User: A phenylalanine in a strand of a bacterial mRNA interferase lies against the second helix of a 75-residue minibinder.

The target is: MSRTYLRGDLYYADLGHGIGSEQKGTRPVVIIQNNVGNKYSPTVIIAAITSKANIKAKLPTHYYLDAGNGLTQPSLVLLEQIRTVDKRRLSGYIGRLDEKHIRGINHALAVSIGLIEPVPPKLTLCLCGACADAFRGTGAFALREATPGQAEKEVCVYCGQRPGVEYVVTPKGGAGV

The starting binder is: NKEEKMKEYRKKYRKIKSKLKEQMEKQNFRMEDEEAEEKFLEAQVNTMFEEWLIRDKGLSPEEAAEVVKIVAAEQ

The two are predicted to dock like this:
Amino acid sequence: MSRTYLRGDLYYADLGHGIGSEQKGTRPVVIIQNNVGNKYSPTVIIAAITSKANIKAKLPTHYYLDAGNGLTQPSLVLLEQIRTVDKRRLSGYIGRLDEKHIRGINHALAVSIGLIEPVPPKLTLCLCGACADAFRGTGAFALREATPGQAEKEVCVYCGQRPGVEYVVTPKGGAGV
Amino acid sequence: NKEEKMKEYRKKYRKIKSKLKEQMEKQNFRMEDEEAEEKFLEAQVNTMFEEWLIRDKGLSPEEAAEVVKIVAAEQ
């Protein structure tokens, strides 16, 4: 029941036939239009979503979504495939993205329409002390705690056994001589 | 025996690679091109695999480096 269209809502939409590489047919879309427009306009602005097993973002205008938020498969939001459509093209409500995903979509959208140059997203890994020390010891990576004073301890993504904290992991990039 | 150990090592290497690749995909991590992403992934995998060999399997640093060289080259 989403008669109220909000930015970040996922719907099935009938995109019609399309030409060439345009996304077409009935598929998931995300609403990217501002909420004043969503309330008062007969139209919304959407980005197409595509799904496949082992899907991977290939362009800075792609945003990866894992299964969840009502989606049953890993998917890509294609911020280079944006359209204005009449609200009558929207059919089944699927779900709503959280703020983290909306921020990532905002970045991909801004790149797509030329407002910013691509900035690579940061990689965050849950690492136990031993694995974090290993990364530091190589000199090839910079680590910083993603959230100071982290209270929750998830299991280390690498060892699968020891509790860890979230680190932002970046390459140092230098030739390292 | 040595062949059974190498089977275990190769399995762990693939598991580490799979886990790290999944994290990069789930977080929309990208670099300037696919070659750079592959190099970054390989560096992470080799680092974590070498530490596992030393810490969890008891290899010397020299032994671990040799195993990493062999197993990584097979990819």
């Amino acid at each position: 029941m989403s008669r109220t269209y909000l930015r970040g809502d996922l719907y099935y939409a009938d995109l019609g036939h399309g030409i060439g590489s345009e996304q077409k047919g009935t598929r998931p879309v995300v609403i990217i239009q501002n909420n004043v427009g969503n309330k008062y306009s007969p139209t919304v602005i959407i980005a197409a979503i595509t799904s496949k097993a082992n899907i991977k973002a290939k362009l800075p205008t792609h945003y990866y979504l894992d299964a969840g938020n009502g989606l049953t498969q890993p998917s890509l939001v294609l911020l280079e495939q944006i359209r204005t459509v009449d609200k009558r093209r929207l059919s089944g409500y699927i779900g709503r993205l959280d703020e983290k995903h909306i921020r990532g979509i905002n970045h991909a959208l801004a790149v797509s329409i030329g407002l910013i140059e691509p900035v690579p997203p940061k990689l965050t890994l849950c690492l136990c002390g031993a694995c974090a020390d290993a990364f530091r010891g190589t000199g090839a990576f910079a680590l910083r705690e993603a959230t100071p004073g982290q209270a929750e301890k998830e299991v280390c993504v690498y060892c699968g056994q020891r509790p860890g904290v979230e680190y932002v992991v970046t390459p140092k990039g230098g030739a390292g001589v | 025996n040595k062949e059974e150990k190498m089977k275990e090592y190769r399995k762990k290497y693939r598991k580490i690679k799979s886990k790290l690749k999944e994290q990069m995909e789930k977080q929309n991590f990208r670099m300037e091109d696919e070659e750079a992403e592959e190099k970054f992934l390989e560096a992470q995998v080799n680092t974590m695999f070498e530490e596992w060999l030393i810490r969890d399997k008891g290899l010397s640093p020299e032994e671990a480096a040799e195993v990493v060289k062999i197993v990584a080259a097979e990819q």

How do they meet?

Expert: That residue, target Phe141, joins target Phe135 and Tyr158 beneath binder helix 2. Helix 1 crosses target Leu123 and Leu125, and the connecting loop lies along target Leu59 to Tyr64. All structures are modelled, and every effect on binding comes from a computed interface score rather than an experiment. Each mutant carries replacements in the binder and is compared with the template, the best design so far.

User: What does Glu25Ile + Lys39Arg + Asp56Glu do?

Expert: It outperforms the starting design in silico and becomes the template. In helix 1, Glu25 only grazes target Lys56 and Tyr64, whereas Ile25 rests against both, plausibly suiting the lysine's hydrocarbon stem and the aromatic ring. In helix 2, Arg39 makes no lasting contact and Glu56 just reaches target Arg162. The individual contributions are not separated.

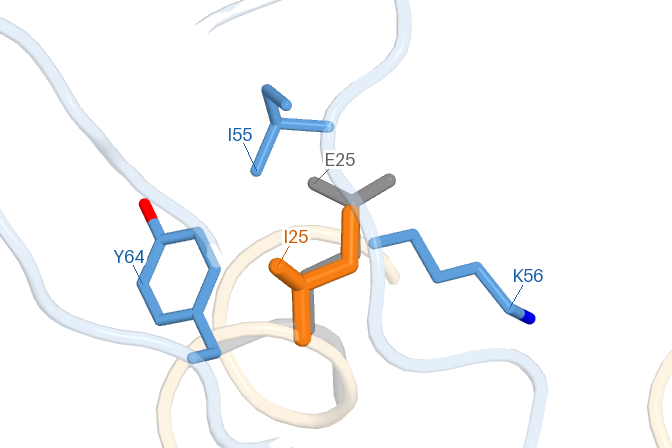
Glu25Ile near target Ile55, Lys56 and Tyr64, with the old side chain gray, the new one orange and target residues blue. Here and below, any dashes link polar atoms that lie close in one sampled model; the discussion ignores those that don't recur across predictions.

User: And Lys26Arg + Thr47Val?

Expert: The score is essentially unchanged, so the template stays. Arg26, in helix 1, keeps the lysine's salt bridge to target Asp66 and also meets target Tyr64. Val47, in helix 2, resembles threonine in shape, retaining target Ala134, Phe135 and Thr138 and adding Phe141. The extra contacts bring no evident gain.

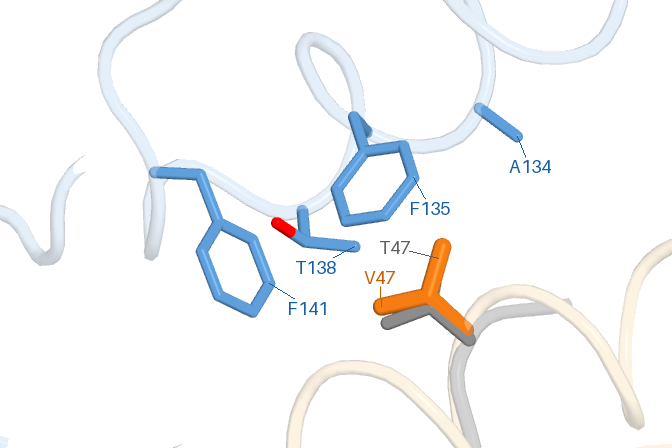
Thr47Val beside target Ala134, Phe135, Thr138 and Phe141.

User: What about Asn28Gln + Phe29Trp + Glu51Ile?

Expert: The calculation strongly disfavors it and finds no reliable binding position. In the template's loop, Asn28 hydrogen-bonds to the backbone of target Tyr64, and Phe29 lies on target Lys122 and Leu123. Glu51, in helix 2, touches target Ala134. Larger loop residues may not fit, but there are no dependable new contacts to confirm that.

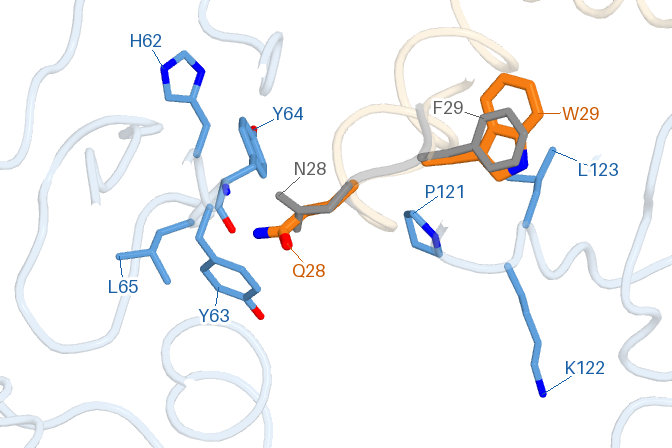
Asn28Gln and Phe29Trp, overlaid on the template's pose, near target Tyr63, Tyr64, Lys122 and Leu123.

User: How does Lys26Arg + Arg30Ser + Arg55Ser fare?

Expert: It is far inferior by the score. The loop's long Arg30 stretches along target Ala57 to Pro60, while serine merely brushes target Lys58 and Pro121. That lost coverage is the likeliest cause, since Arg26 keeps its salt bridge and Ser55 removes a positive charge near target Arg162.

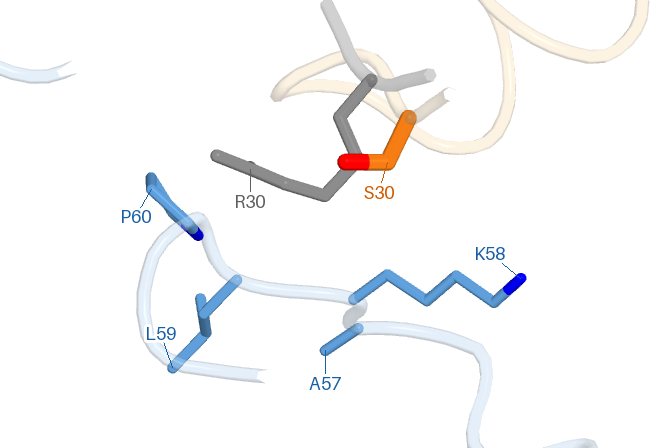
Arg30Ser beside target Ala57, Lys58, Leu59 and Pro60.

User: What happens with Gln23Asn + Lys26Arg?

Expert: The pair is predicted to be tolerated, without a gain, and is not kept. Shortening residue 23 in helix 1 trades contact with target Leu125 for a hydrogen bond to the backbone of target Thr124. Arg26 still pairs with target Asp66. Some nonpolar contacts fade elsewhere, perhaps offsetting the new bond.

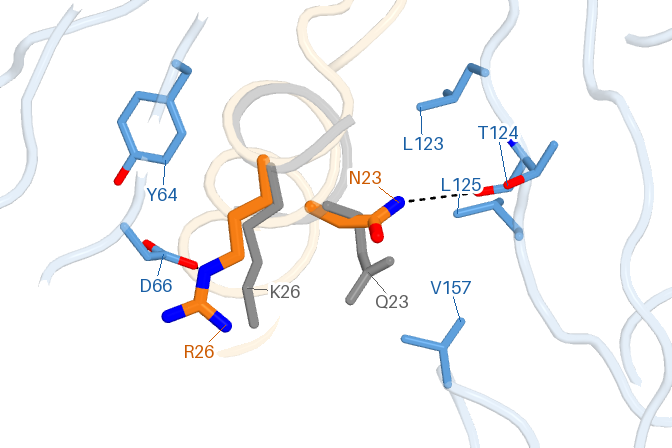
Gln23Asn and Lys26Arg near target Asp66, Thr124 and Leu125.

User: And Lys26Arg + Met31Tyr + Phe40Tyr?

Expert: This mutant underperforms badly in silico, with no trustworthy placement on the target. In the template, the loop's Met31 skims target Pro171, while Phe40 in helix 2 nestles among target Leu123, Phe141 and Val169 to Pro171. Lys26Arg is tolerated in other mutants, so suspicion falls on either tyrosine or their combination.

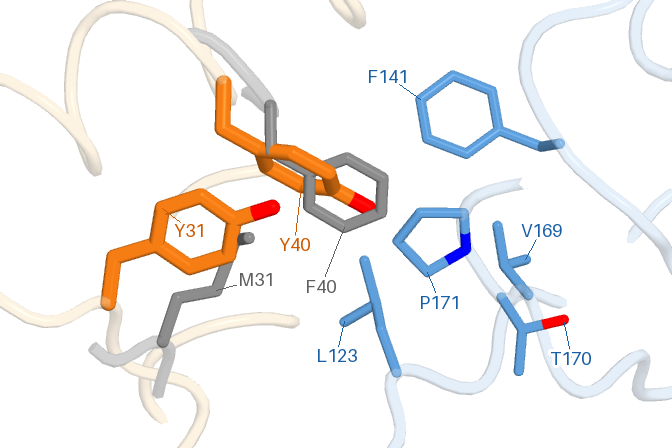
Phe40Tyr and Met31Tyr near target Leu123, Phe141 and Pro171.

User: What of Phe29Asp + Arg30Glu + Glu51Gln?

Expert: The set is predicted to be severely damaging, and no convincing complex emerges. It puts acids where Phe29 covers target Leu123 and Arg30 covers target Leu59 and Pro60. Burying carboxylates against such nonpolar groups is probably costly. The effect of Gln51, replacing a contact with target Ala134, cannot be distinguished.

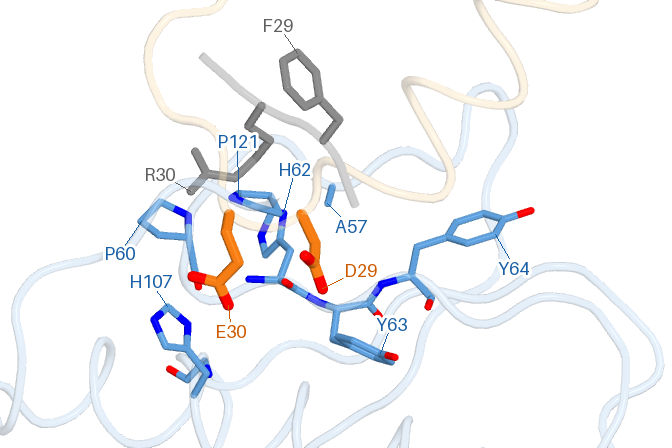
Arg30Glu and Phe29Asp, overlaid on the template's pose, near target Ala57, Pro60 and Pro121.

User: How about Thr47Asn + Met48Glu + Glu56Asp?

Expert: It is heavily disfavored by the calculation, which cannot place it with confidence. Binder Thr47 and Met48 normally share target Phe135, with Met48 also reaching target Cys131 and Tyr158. An amide and an acid likely suit that hydrophobic surface poorly. Asp56 only restores the starting residue.

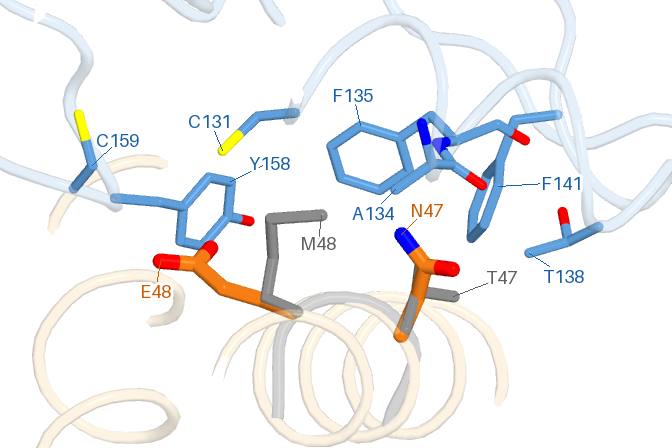
Thr47Asn and Met48Glu, overlaid on the template's pose, near target Cys131, Phe135 and Tyr158.

User: What does Lys26Arg + Gln44Leu + Met48Leu give?

Expert: It is superior by the score, and all three replacements enter the template. In helix 2, Leu44 takes over the glutamine's contacts with target Phe135 and Phe141, while Leu48 inherits target Cys131, Phe135 and Tyr158. With the partners unchanged, the gain may come from putting hydrocarbon rather than an amide against aromatic rings, though neither leucine is isolated. Arg26 adds target Tyr64, and binder Lys12 now hydrogen-bonds to the backbone of target Tyr158.

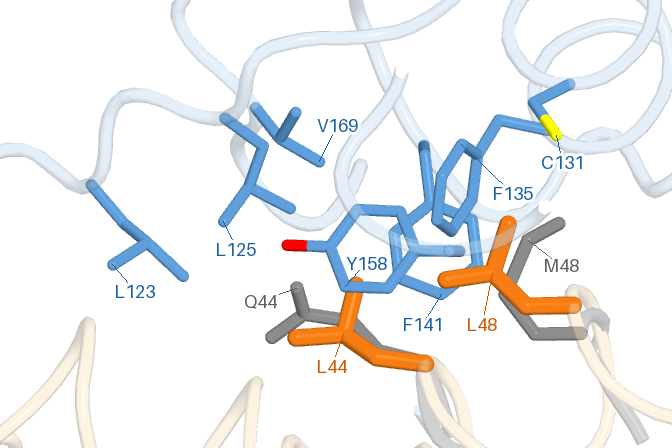
Gln44Leu and Met48Leu among target Cys131, Phe135, Phe141 and Tyr158.

User: And Leu20Asn + Arg26His + Leu44Ile?

Expert: In silico, it underperforms by a wide margin. Asn20, in helix 1, hydrogen-bonds to target Tyr158 but abandons the leucine's contact with target Leu125. His26 gains a hydrogen bond to target Tyr64 and loses the salt bridge to Asp66. Ile44 keeps both phenylalanine partners. The new bonds apparently fail to repay these losses.

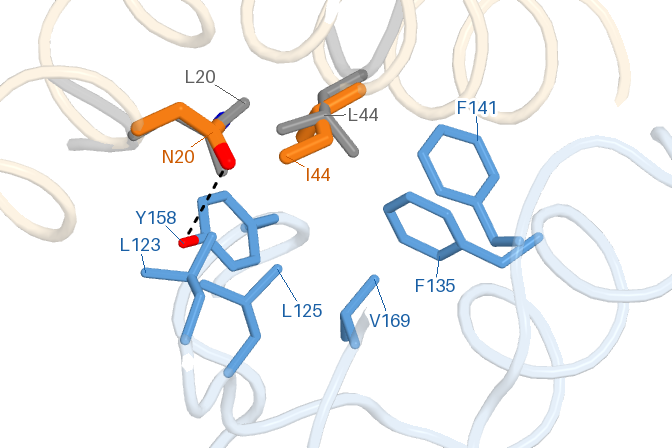
Leu44Ile and Leu20Asn near target Leu125, Phe135, Phe141 and Tyr158.

User: What about Ile25Ala + Arg26Gln + Phe40Leu?

Expert: The calculation rates it about level with the template, which stays. Ala25 keeps target Tyr64 but not Lys56, Gln26 holds target Asp66 by a hydrogen bond instead of a salt bridge, and Leu40 keeps target Phe141 and Pro171 but not Leu123. These lost contacts seem dispensable, at least together.

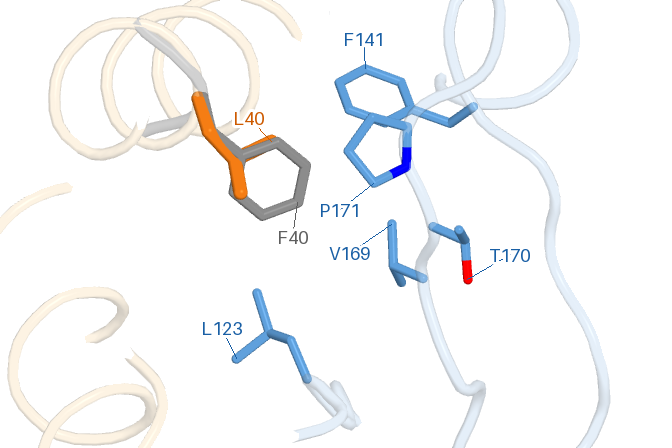
Phe40Leu near target Leu123, Phe141 and Pro171.

User: How does Ile16Val + Phe40Tyr do?

Expert: The pair is predicted to be advantageous and forms the new template. Val16, in helix 1, gives up a faint touch on target Tyr158. Tyr40 leaves target Leu123, stays on Phe141 and Pro171, and hydrogen-bonds to the backbone of target Val169, a plausible source of the gain. Its earlier poor showing may therefore reflect Met31Tyr or the different template.

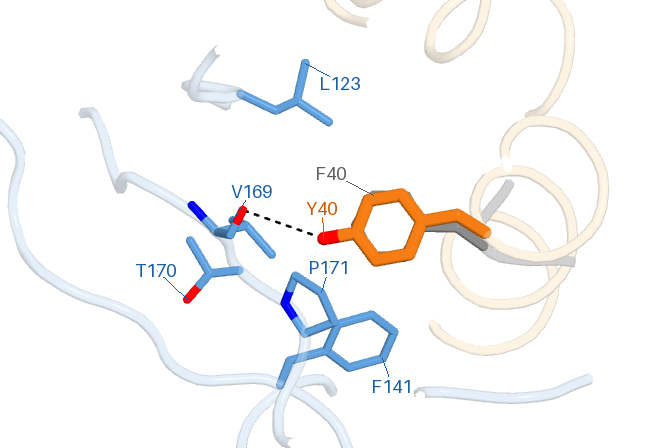
Phe40Tyr near target Phe141, Val169 and Pro171.

User: And Phe29Val + Thr47Val + Arg55Ser?

Expert: By the score, it is inferior. Val29 still meets target Pro121 and Leu123, though with less bulk. Val47 loses target Thr138, and Ser55 loses target Ala130 while easing the charge repulsion with Arg162. Binder Glu34 also drops its salt bridge to target Lys58. Thr47Val is tolerated in an earlier template, so the other replacements are likelier causes.

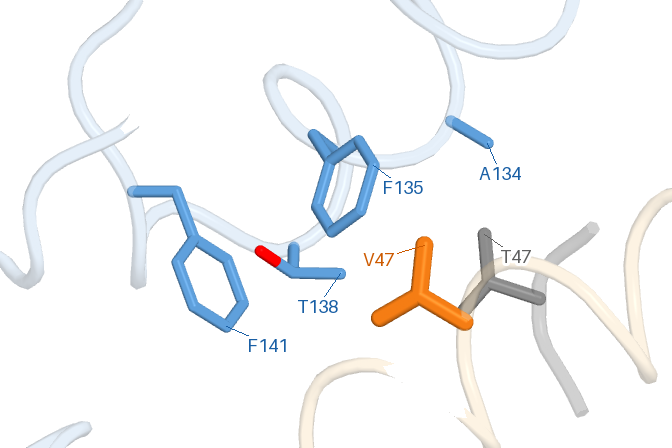
Thr47Val near target Ala134, Phe135 and Thr138.

User: What follows from Arg30Ser + Lys57Gln + Val71Ile?

Expert: A large penalty is predicted. Binder positions 57 and 71, in helices 2 and 3, make no sustained target contact before or after, which points to Ser30. It retains only target Pro60 from the arginine's stretch of loop. The salt bridges from binder Glu34 and Glu37 to target Lys58 and Lys56 also vanish, suggesting that Arg30 steadies the whole region.

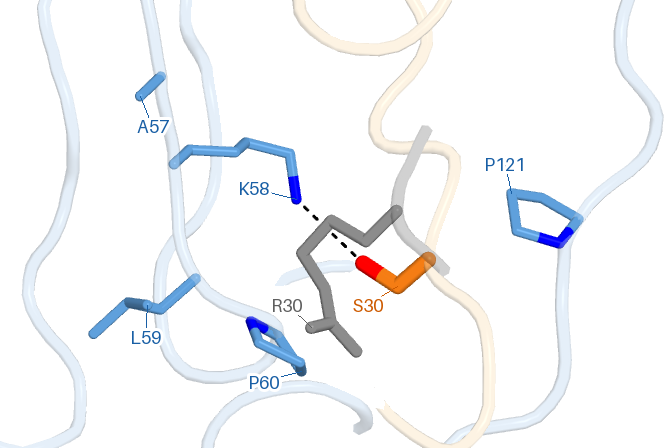
Arg30Ser near target Ala57 to Pro60 and Pro121.

User: What about Arg39Lys + Glu56Tyr?

Expert: The calculation disfavors it. Lys39 loses just a glancing contact with target Val177. Binder Glu56 forms a salt bridge to target Arg162 in this template, and tyrosine exchanges that for contact with target Cys159 and Gln161. Charge pairing seems more useful here, although the Glu34 bridge to target Lys58 also disappears.

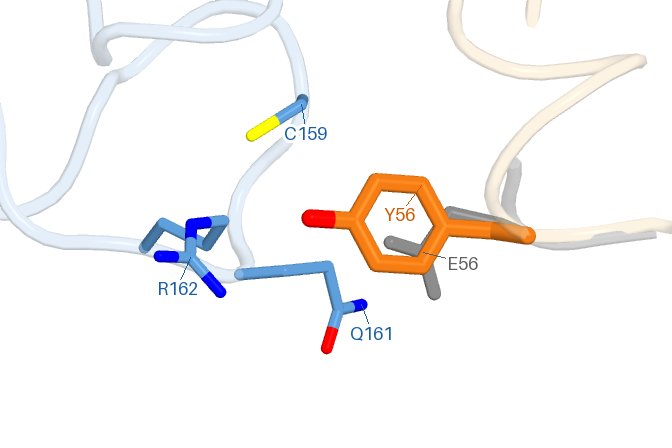
Glu56Tyr near target Cys159, Gln161 and Arg162.

User: And Lys19Tyr + Arg30Glu + Glu37Trp?

Expert: It greatly underperforms the template in silico. Tyr19, in helix 1, keeps target Val157 and adds Tyr158. Glu30 forms a salt bridge with target Lys58 but leaves Ala57, Leu59 and Pro60, while binder Glu34 loses its own bridge to that lysine. Trp37 touches target Lys56 without the glutamate's charge pairing. One new bridge probably cannot cover these losses.

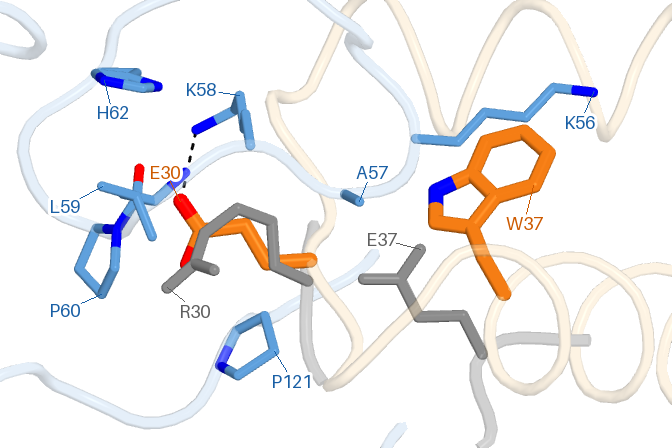
Arg30Glu and Glu37Trp near target Lys56, Lys58, Leu59 and Pro60.

User: How does Ile25Leu + Asn28Ser + Glu34Leu fare?

Expert: This mutant is sharply disfavored by the calculation. Leu25 slips off target Lys56 and Tyr64, Ser28 loses target Tyr63 and the backbone bond to Tyr64, and Leu34 cannot pair with target Lys58. Binder Arg26 also releases target Asp66. Since even alanine is tolerated at 25, the lost polar anchors are the stronger suspects.

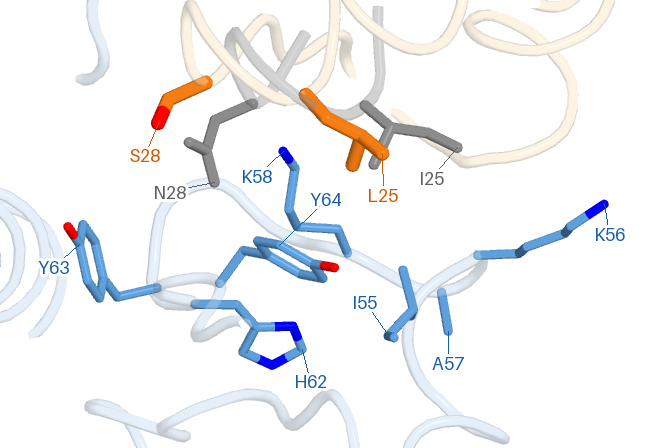
Asn28Ser and Ile25Leu near target Lys56, Tyr63 and Tyr64.

User: What does Leu20Trp + Met24Val + Ile25Trp do?

Expert: It is predicted to be highly damaging, with no credible bound arrangement. In the template, Leu20 fits against target Leu125 and Tyr158, Met24 against Leu123, and Ile25 against Lys56 and Tyr64. Bulky tryptophans may crowd this face of helix 1, and valine may fall short, but the cause remains unresolved.

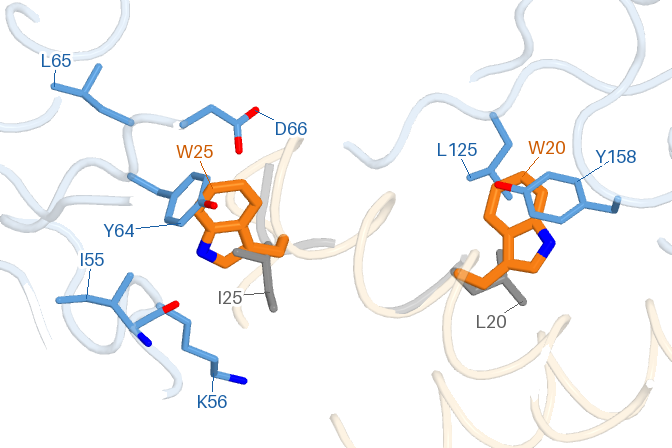
Leu20Trp and Ile25Trp, overlaid on the template's pose, near target Tyr64, Leu125 and Tyr158.

User: Which design is best overall?

Expert: The template carrying Ile16Val + Glu25Ile + Lys26Arg + Lys39Arg + Phe40Tyr + Gln44Leu + Met48Leu + Asp56Glu. It is far superior to the start by the score, with a confidently predicted interface.

Its sequence is: NKEEKMKEYRKKYRKVKSKLKEQMIRQNFRMEDEEAEERYLEALVNTLFEEWLIREKGLSPEEAAEVVKIVAAEQ

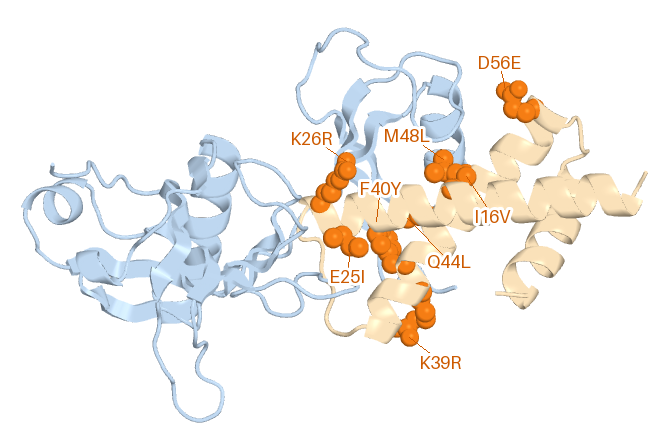
The final complex, with the target pale blue, the binder pale orange and side chains that differ from the start as orange spheres.

User: What does this target want from a binder?

Expert: The predictions favor a hydrophobic center with polar anchors around it, though grouped replacements make each preference an inference. On helix 2, they favor leucines at 44 and 48 over target Phe135, Phe141 and Tyr158, small threonine or valine at 47, and tyrosine at 40 bonding to the backbone of target Val169. On helix 1, they favor keeping Leu20 and Met24 against target Leu125 and Leu123, with isoleucine or alanine at 25.

In the loop, they favor Asn28 for the backbone of target Tyr64, Phe29 for target Leu123, and the long Arg30 along target Ala57 to Pro60. At the rim, binder Glu34, Glu37 and Glu56 complement target Lys58, Lys56 and Arg162, while binder arginine, lysine or glutamine at 26 can serve target Asp66.

The calculations argue against shortening Arg30, resizing Asn28 or Phe29, putting amides or acids on the nonpolar patches, crowding helix 1 with tryptophans, and trading the rim's glutamates for hydrophobic bulk.